Mutating a minibinder against a Peptidase M15A C-terminal domain-containing protein

How does a small helical protein grip a surface that water already suits well? The site on this target, a Peptidase M15A C-terminal domain-containing protein, mixed acidic and basic side chains with polar loops and a few aromatic rings. Covering such groups strips away their water, a cost that a binder has to repay through pairing and packing.

Target sequence: MTKNFSYFEMIKSSTADRMGVSNEPTTEHVINLVNLCNFILQPVREQFGPIRISSGYRSPALNAKIGGSKTSQHCNGEAADFESSRVSNPDLARWIAKNLEFDQLILEFYDGKNPNSGWVHCSYKKDGNNRKSTLTALKVKGKTQYKKGLLS

Starting binder, 94 residues: SSEELIRMAEDILALIENPETPFSTISTKVKAFKAYKKAIGYKSESLDLYPALALKSVNNLLNREAKGDTDEELRQQYMRKARDAVDDMLRALQ

The two are predicted to dock like this:
């Protein structure tokens, strides 16, 4: 993919392996992953040092098994979930929002207090139709709520 | 030695797979891995990153448990993140 992000790292899934579910991307999904790495993940890696990709490509079967949205951009190879051990999730997301072109950026399950809560989700569309949409996902009484913008 | 780090990571993974394991036990074992790695001078960016993120996920579980949070979906997401980070520790050691 890029200097710091391999094909394996972007498609690996311990969950898929344990469940015996295929996680094979198409050629078009791989092209999307290359662009995601080039325009989002590699710049983030260069800015903050190592980041862990907790979820990259998800096949529709894997996505269903983990309760993901049927329209998830992970299923197109257009999105990744990641975290840094060196920078907080809000600071990571804020830097992306200020410095990069992206389609959707979500501060996932941020509790509004603990900067280490949740993770960062970011998507990129190679065709140039990037929305630069920013959201914060919260759990309120067991239900996921999305708030516009990146709550700090 | 790297063999001891592998054994420690395997032990952590086994603990995570046991649904009766307290989160605090998992947290303690990840901290022990980090301390041992530091003590023997084992240098690896991956083995700085992955244990830190495993611990981050377990600490989220501990904090939610302490507040009486019973959201099972979110609990499973943090458990999956912790388990997968430990899998990455093992991959980095091999």

The binder faced the site with helices 3 and 4 and the loop between them. Each design below carried one mutation and was compared with the parent, meaning the best design up to that point. All structures and binding effects were computed rather than measured, so they may be mistaken.

1. With K56→R in helix 3, computed binding went up. The lysine had formed a salt bridge with target E83, hydrogen bonded to target N89 and rested against target N116. Arginine kept the E83 and N116 contacts but exchanged the N89 bond for one to the backbone of target S84. Its broad guanidinium group can donate hydrogen bonds in several directions, which probably suited a carboxylate and a loop backbone lying close together. This design became the parent.

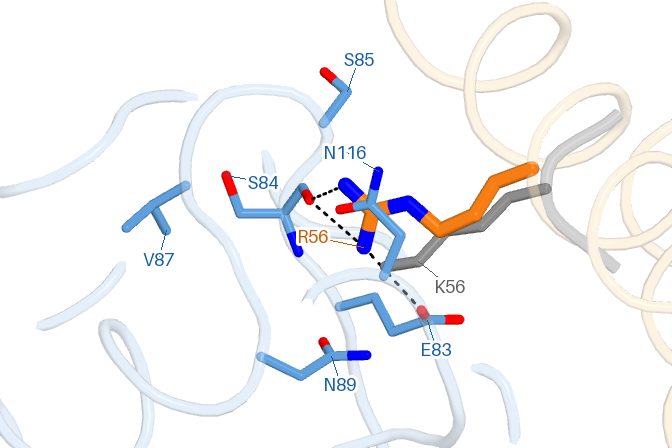
Binder K56→R, with the old side chain gray, the new one orange and target residues, including E83, S84, N89 and N116, blue. Each close-up shows one of several predicted models, with close polar atoms joined by dashes; some don't hold up in repeat predictions, and the text doesn't count them.

2. R56→P, at the same position, had a large negative predicted effect. The variant could not be placed reliably on the target, so its contacts were unknown. Proline cannot reproduce arginine's bonds to target E83 and S84, and it lacks the backbone NH that a helix relies on, so it may also have distorted helix 3. R56 stayed.

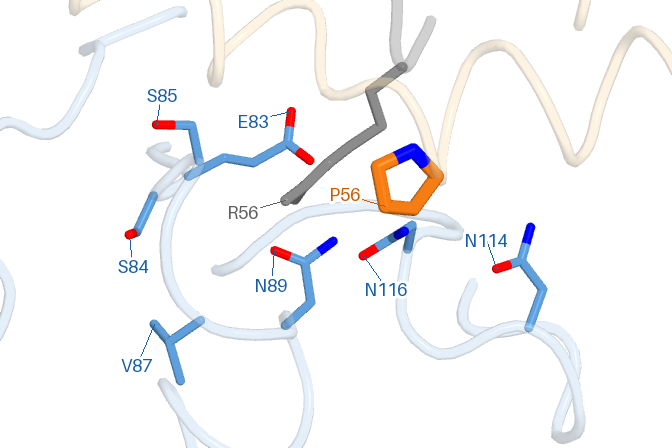
Binder R56→P laid onto the parent's pose, near target E83, S84 and N116.

3. The design carrying K81→R in helix 4 was predicted to bind more tightly. Both side chains lay against target W119, but the charge changed partners: lysine had paired with target E83, whereas arginine paired with target D81 and hydrogen bonded to target S54. Since binder R56 already engaged target E83, reaching a separate acid may have been a better use of the charge. R81 was carried forward alongside R56.

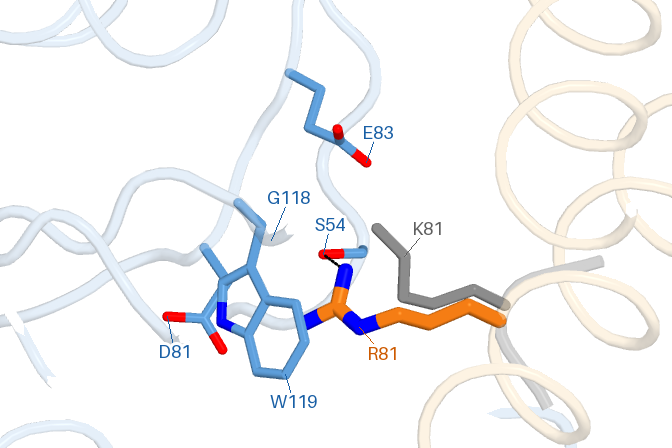
Binder K81→R among target S54, D81, E83 and W119.

4. Computed binding went down with Y78→S in helix 4. Tyrosine had hydrogen bonded to the backbone of target G118, while serine made no lasting target contact. Both carry a hydroxyl, but serine was presumably too short to deliver it to that loop. A salt bridge appeared elsewhere, between binder R91 and target D17, without making up the difference, and Y78 was retained.

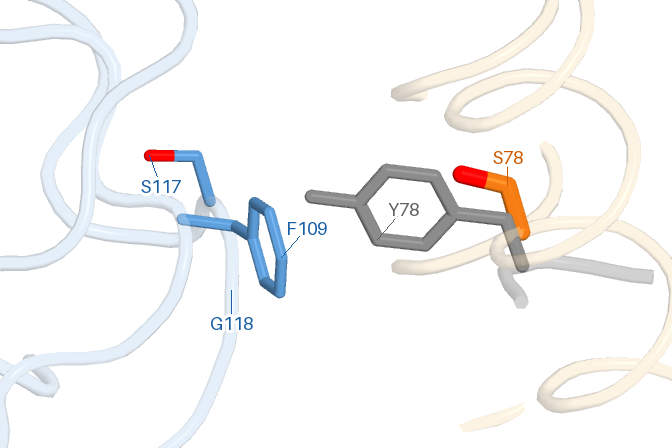
Binder Y78→S beside target F109, S117 and G118.

5. R80→A, also in helix 4, left computed binding about the same. The arginine had only grazed target T15 and I66, and alanine had no consistent partner, so there was apparently little to lose. Binder L74 also picked up a contact with target K139. The parent was kept.

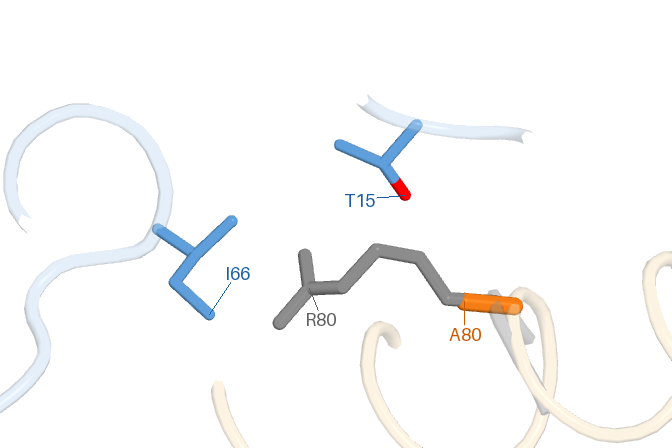
Binder R80→A with target T15 and I66.

6. The predicted effect of K34→I in helix 2 was positive. Neither residue made a persistent contact with the target, so the contacts did not explain the gain. Isoleucine might have improved the binder's own packing, but that is conjecture. I34 joined R56 and R81 in the new parent.

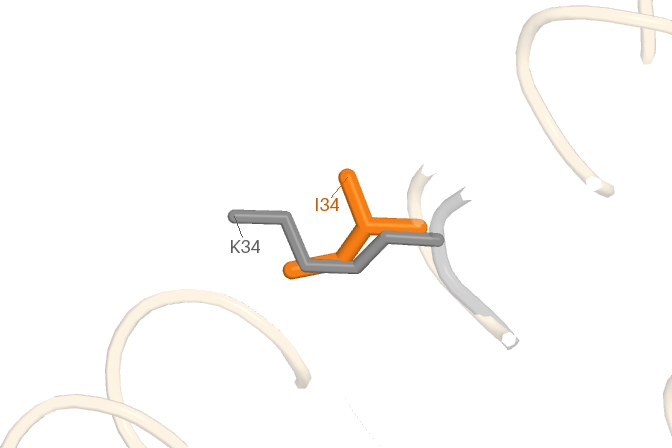
Binder K34→I, with no target residue close enough to be drawn.

7. R56→W in helix 3 sent computed binding sharply down. In the parent, arginine paired with target E83 and hydrogen bonded to target N116 and the backbone of target S84. The tryptophan variant gave no dependable bound arrangement to compare with this. A rigid, uncharged ring system was probably a poor substitute among these polar partners, and the mutation was dropped.

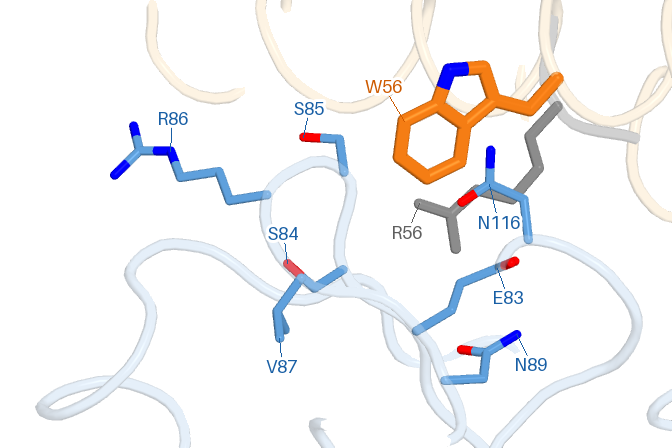
Binder R56→W near target E83, S84, S85 and N116.

8. For D71→F, in the loop before helix 4, the predicted effect was roughly neutral. Aspartate had formed a salt bridge with target K139, while phenylalanine lay against target F109, K139 and G142. Binder D69 took up pairing with K139 as binder E73 let go of it, and binder D84 lost its bridge to target R18. The new contacts may have just balanced those lost. The parent kept D71.

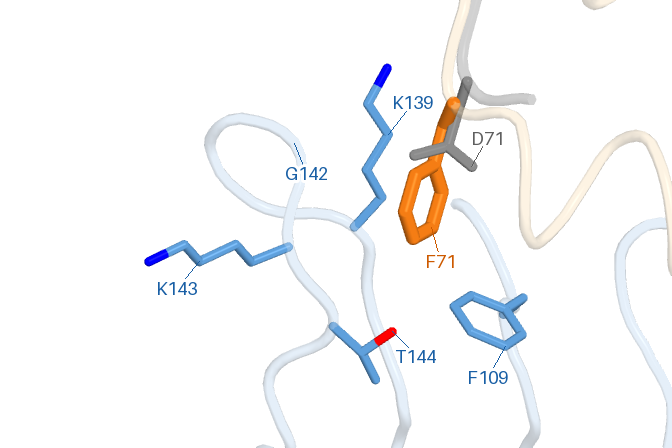
Binder D71→F beside target F109, K139 and G142.

9. With R81→W in helix 4, the binder was predicted to bind far more weakly. Tryptophan still touched target S54, D81 and W119, but the hydrogen bond to S54 and the salt bridge to D81 were gone. Covering a carboxylate without offering it a partner was the likely cost, and added packing between binder L74 and target W119 did not compensate. R81 remained.

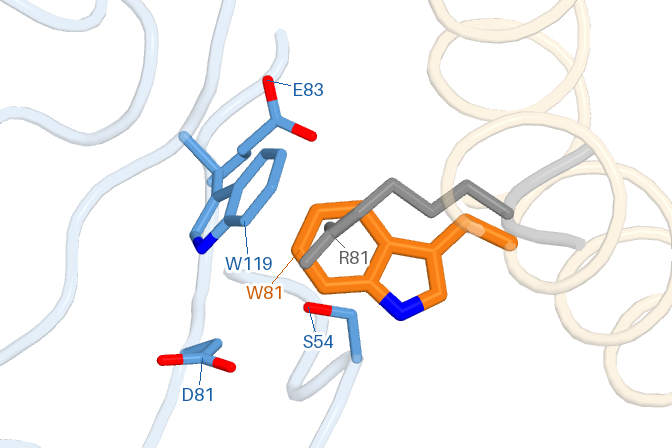
Binder R81→W among target S54, D81, E83 and W119.

10. E45→W in helix 3 made little difference to computed binding. Glutamate had paired with target R45 and leaned on target P50, and tryptophan kept only the P50 contact. That salt bridge seemed to be worth little, as often happens when water competes for the charges. The mutation was not adopted.

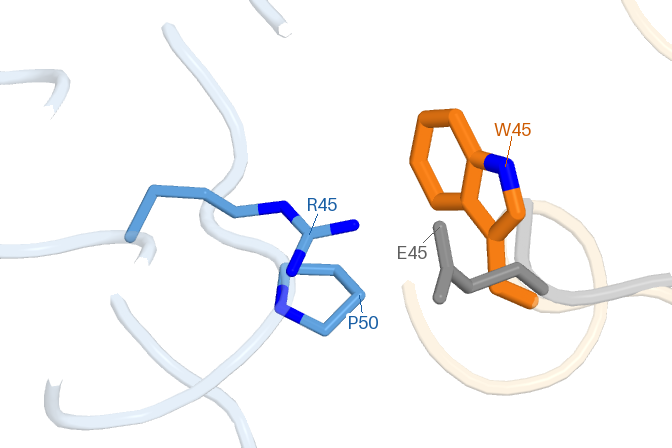
Binder E45→W with target R45 and P50.

11. Computed binding held about level with E73→Y in helix 4. A salt bridge to target K139 gave way to packing against target F109 and K139. Farther along the helix, binder D84 and D87 lost their bridges to target R18, and the hydrogen bond to target S14 passed from D87 to D84. As at binder position 71, aromatic packing may have offset lost charge pairing. The parent stood.

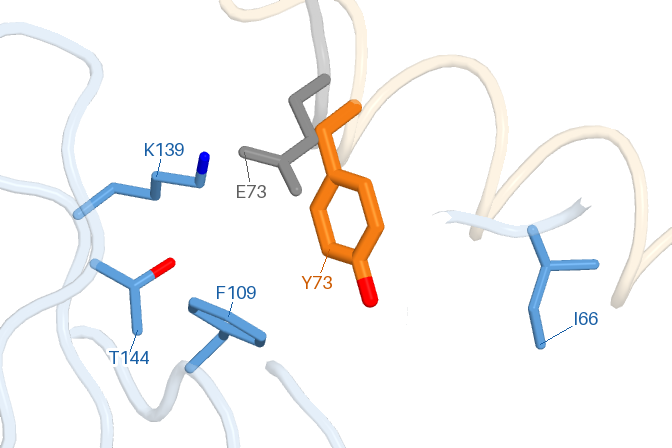
Binder E73→Y near target I66, F109, K139 and T144.

12. L49→Y in helix 3 had a strongly negative predicted effect. Leucine had nestled against target P50, I51 and R52, and tyrosine lost touch with I51. Elsewhere, binder D87 lost its hydrogen bond to target S14, while binder Y78 gained contact with target W119. The longer, flat ring probably fitted this spot poorly and shifted the way the binder sat. L49 was kept.

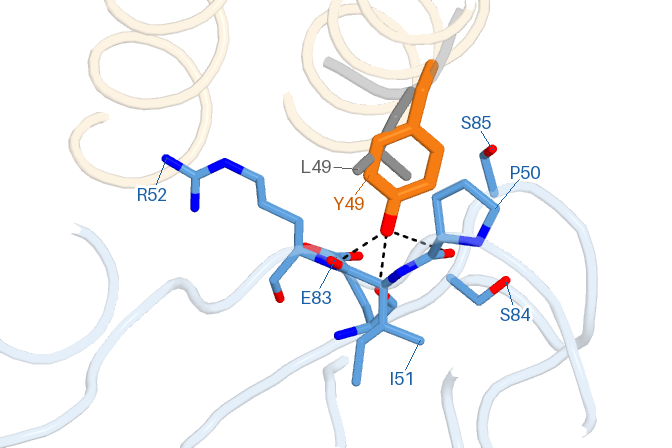
Binder L49→Y beside target P50, I51 and R52.

13. The design with E45→V in helix 3 was predicted to bind about as tightly as the parent. Like tryptophan, valine gave up the bridge to target R45 and stayed against target P50. Acidic, aromatic and small branched residues had thus fared alike, suggesting a permissive position. The parent did not change.

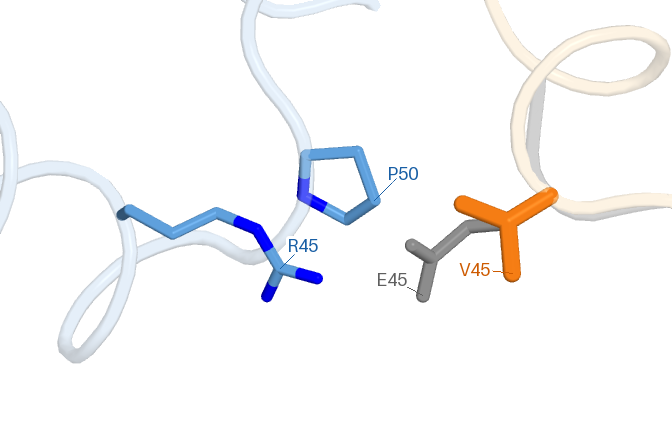
Binder E45→V with target R45 and P50.

14. R80→G in helix 4 produced no appreciable change in computed binding. A glancing contact with target T15 disappeared, and glycine supplied nothing in its place. Together with the alanine result, this suggested that the side chain was dispensable, although glycine generally makes a helix less stable. It was not carried forward.

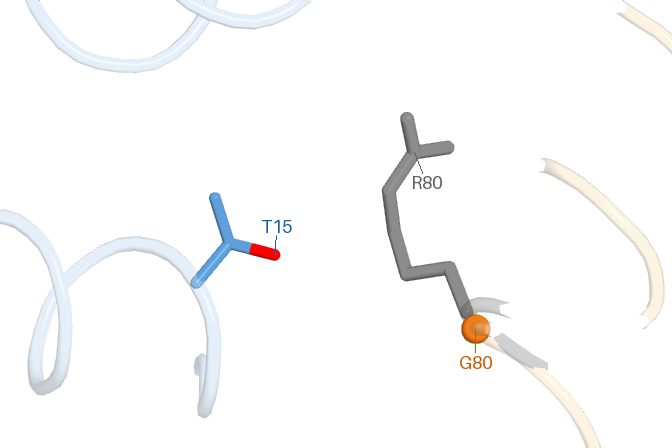
Binder R80→G near target T15.

15. The predicted effect of A52→S in helix 3 was negligible. Alanine and serine each only brushed target S85, so the added hydroxyl apparently found no useful partner. The bridge from binder D84 to target R18 was again lost without an evident penalty. The parent retained its alanine.

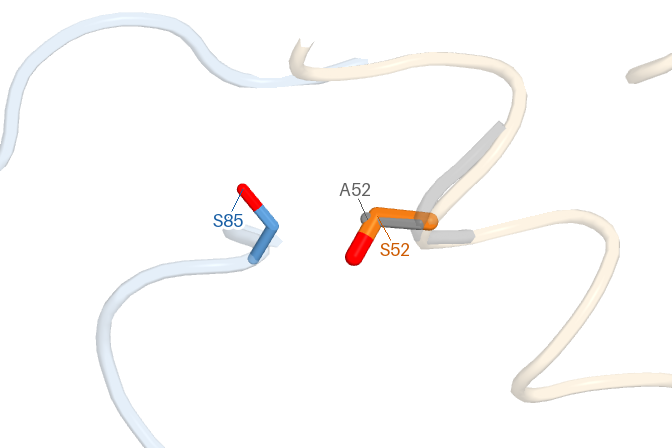
Binder A52→S beside target S85.

16. Computed binding went down steeply with R56→Y in helix 3. Tyrosine rested against target S85 and N116 but lacked arginine's salt bridge to target E83 and its hydrogen bonds to target S84 and N116. Binder N60 also lost its bond to the backbone of target N116. Alongside the proline and tryptophan results, this pointed to a need for a flexible, positively charged donor, and R56 stayed.

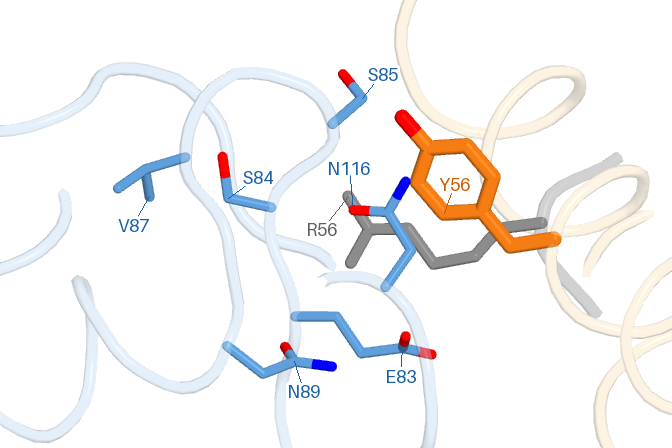
Binder R56→Y among target E83, S84, S85 and N116.

17. D88→N in helix 4 gave a design predicted to bind much more weakly. Aspartate had bridged target K12 and R52, while the similarly sized but neutral asparagine only hydrogen bonded to K12. Binder D84 switched its salt bridge from target R18 to target R52 and lost its backbone hydrogen bond to that residue. Binder R81 gained such a bond, but its positive charge now lay close to that of target R52. The negative charge at binder position 88 therefore seemed to organize this basic patch, and the mutation was set aside.

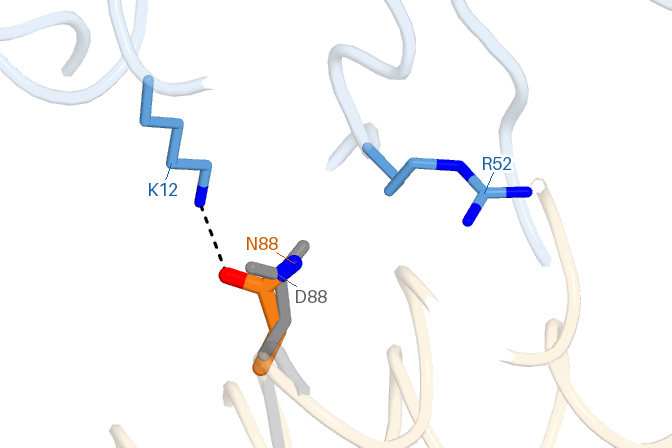
Binder D88→N with target K12 and R52.

The best of the series was design 6, which combined K34→I, K56→R and K81→R. It was predicted to bind far more tightly than the start, with a confidently modelled interface.

Final sequence: SSEELIRMAEDILALIENPETPFSTISTKVKAFIAYKKAIGYKSESLDLYPALALRSVNNLLNREAKGDTDEELRQQYMRRARDAVDDMLRALQ

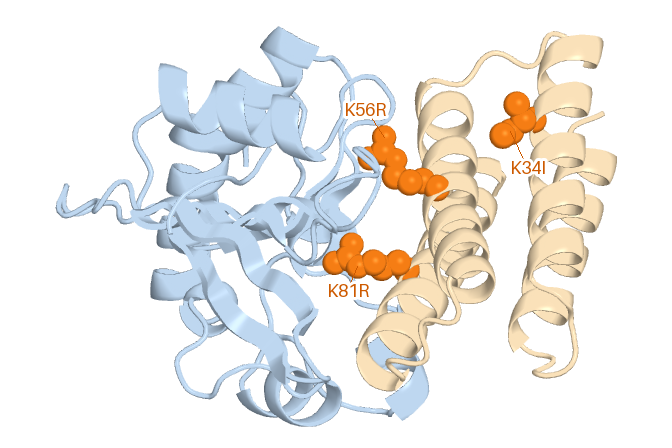
The whole final complex, with the target pale blue, the binder pale orange and binder I34, R56 and R81 as orange spheres.

For this target, the predictions favored well-placed charges at binder positions 56, 81 and 88. Arginine did better than lysine at 56, facing target E83, and at 81, facing target D81 and S54, probably because it combined charge pairing with suitable hydrogen bond geometry. At 88, aspartate was much preferred to asparagine opposite target K12 and R52. They also favored leucine at 49 against target P50 to R52, and tyrosine's reach at 78 toward the backbone of target G118. Isoleucine at 34 helped for reasons the contacts did not reveal.

The changes to avoid, by these predictions, were aromatic rings in place of R56 or R81, proline at 56, tyrosine at 49, serine at 78 and loss of the charge at 88. Binder positions 45, 52, 71, 73 and 80 accepted the mutations tried without gain, so the salt bridges to target R45 and K139 looked much easier to trade away than those made by binder R56, R81 and D88.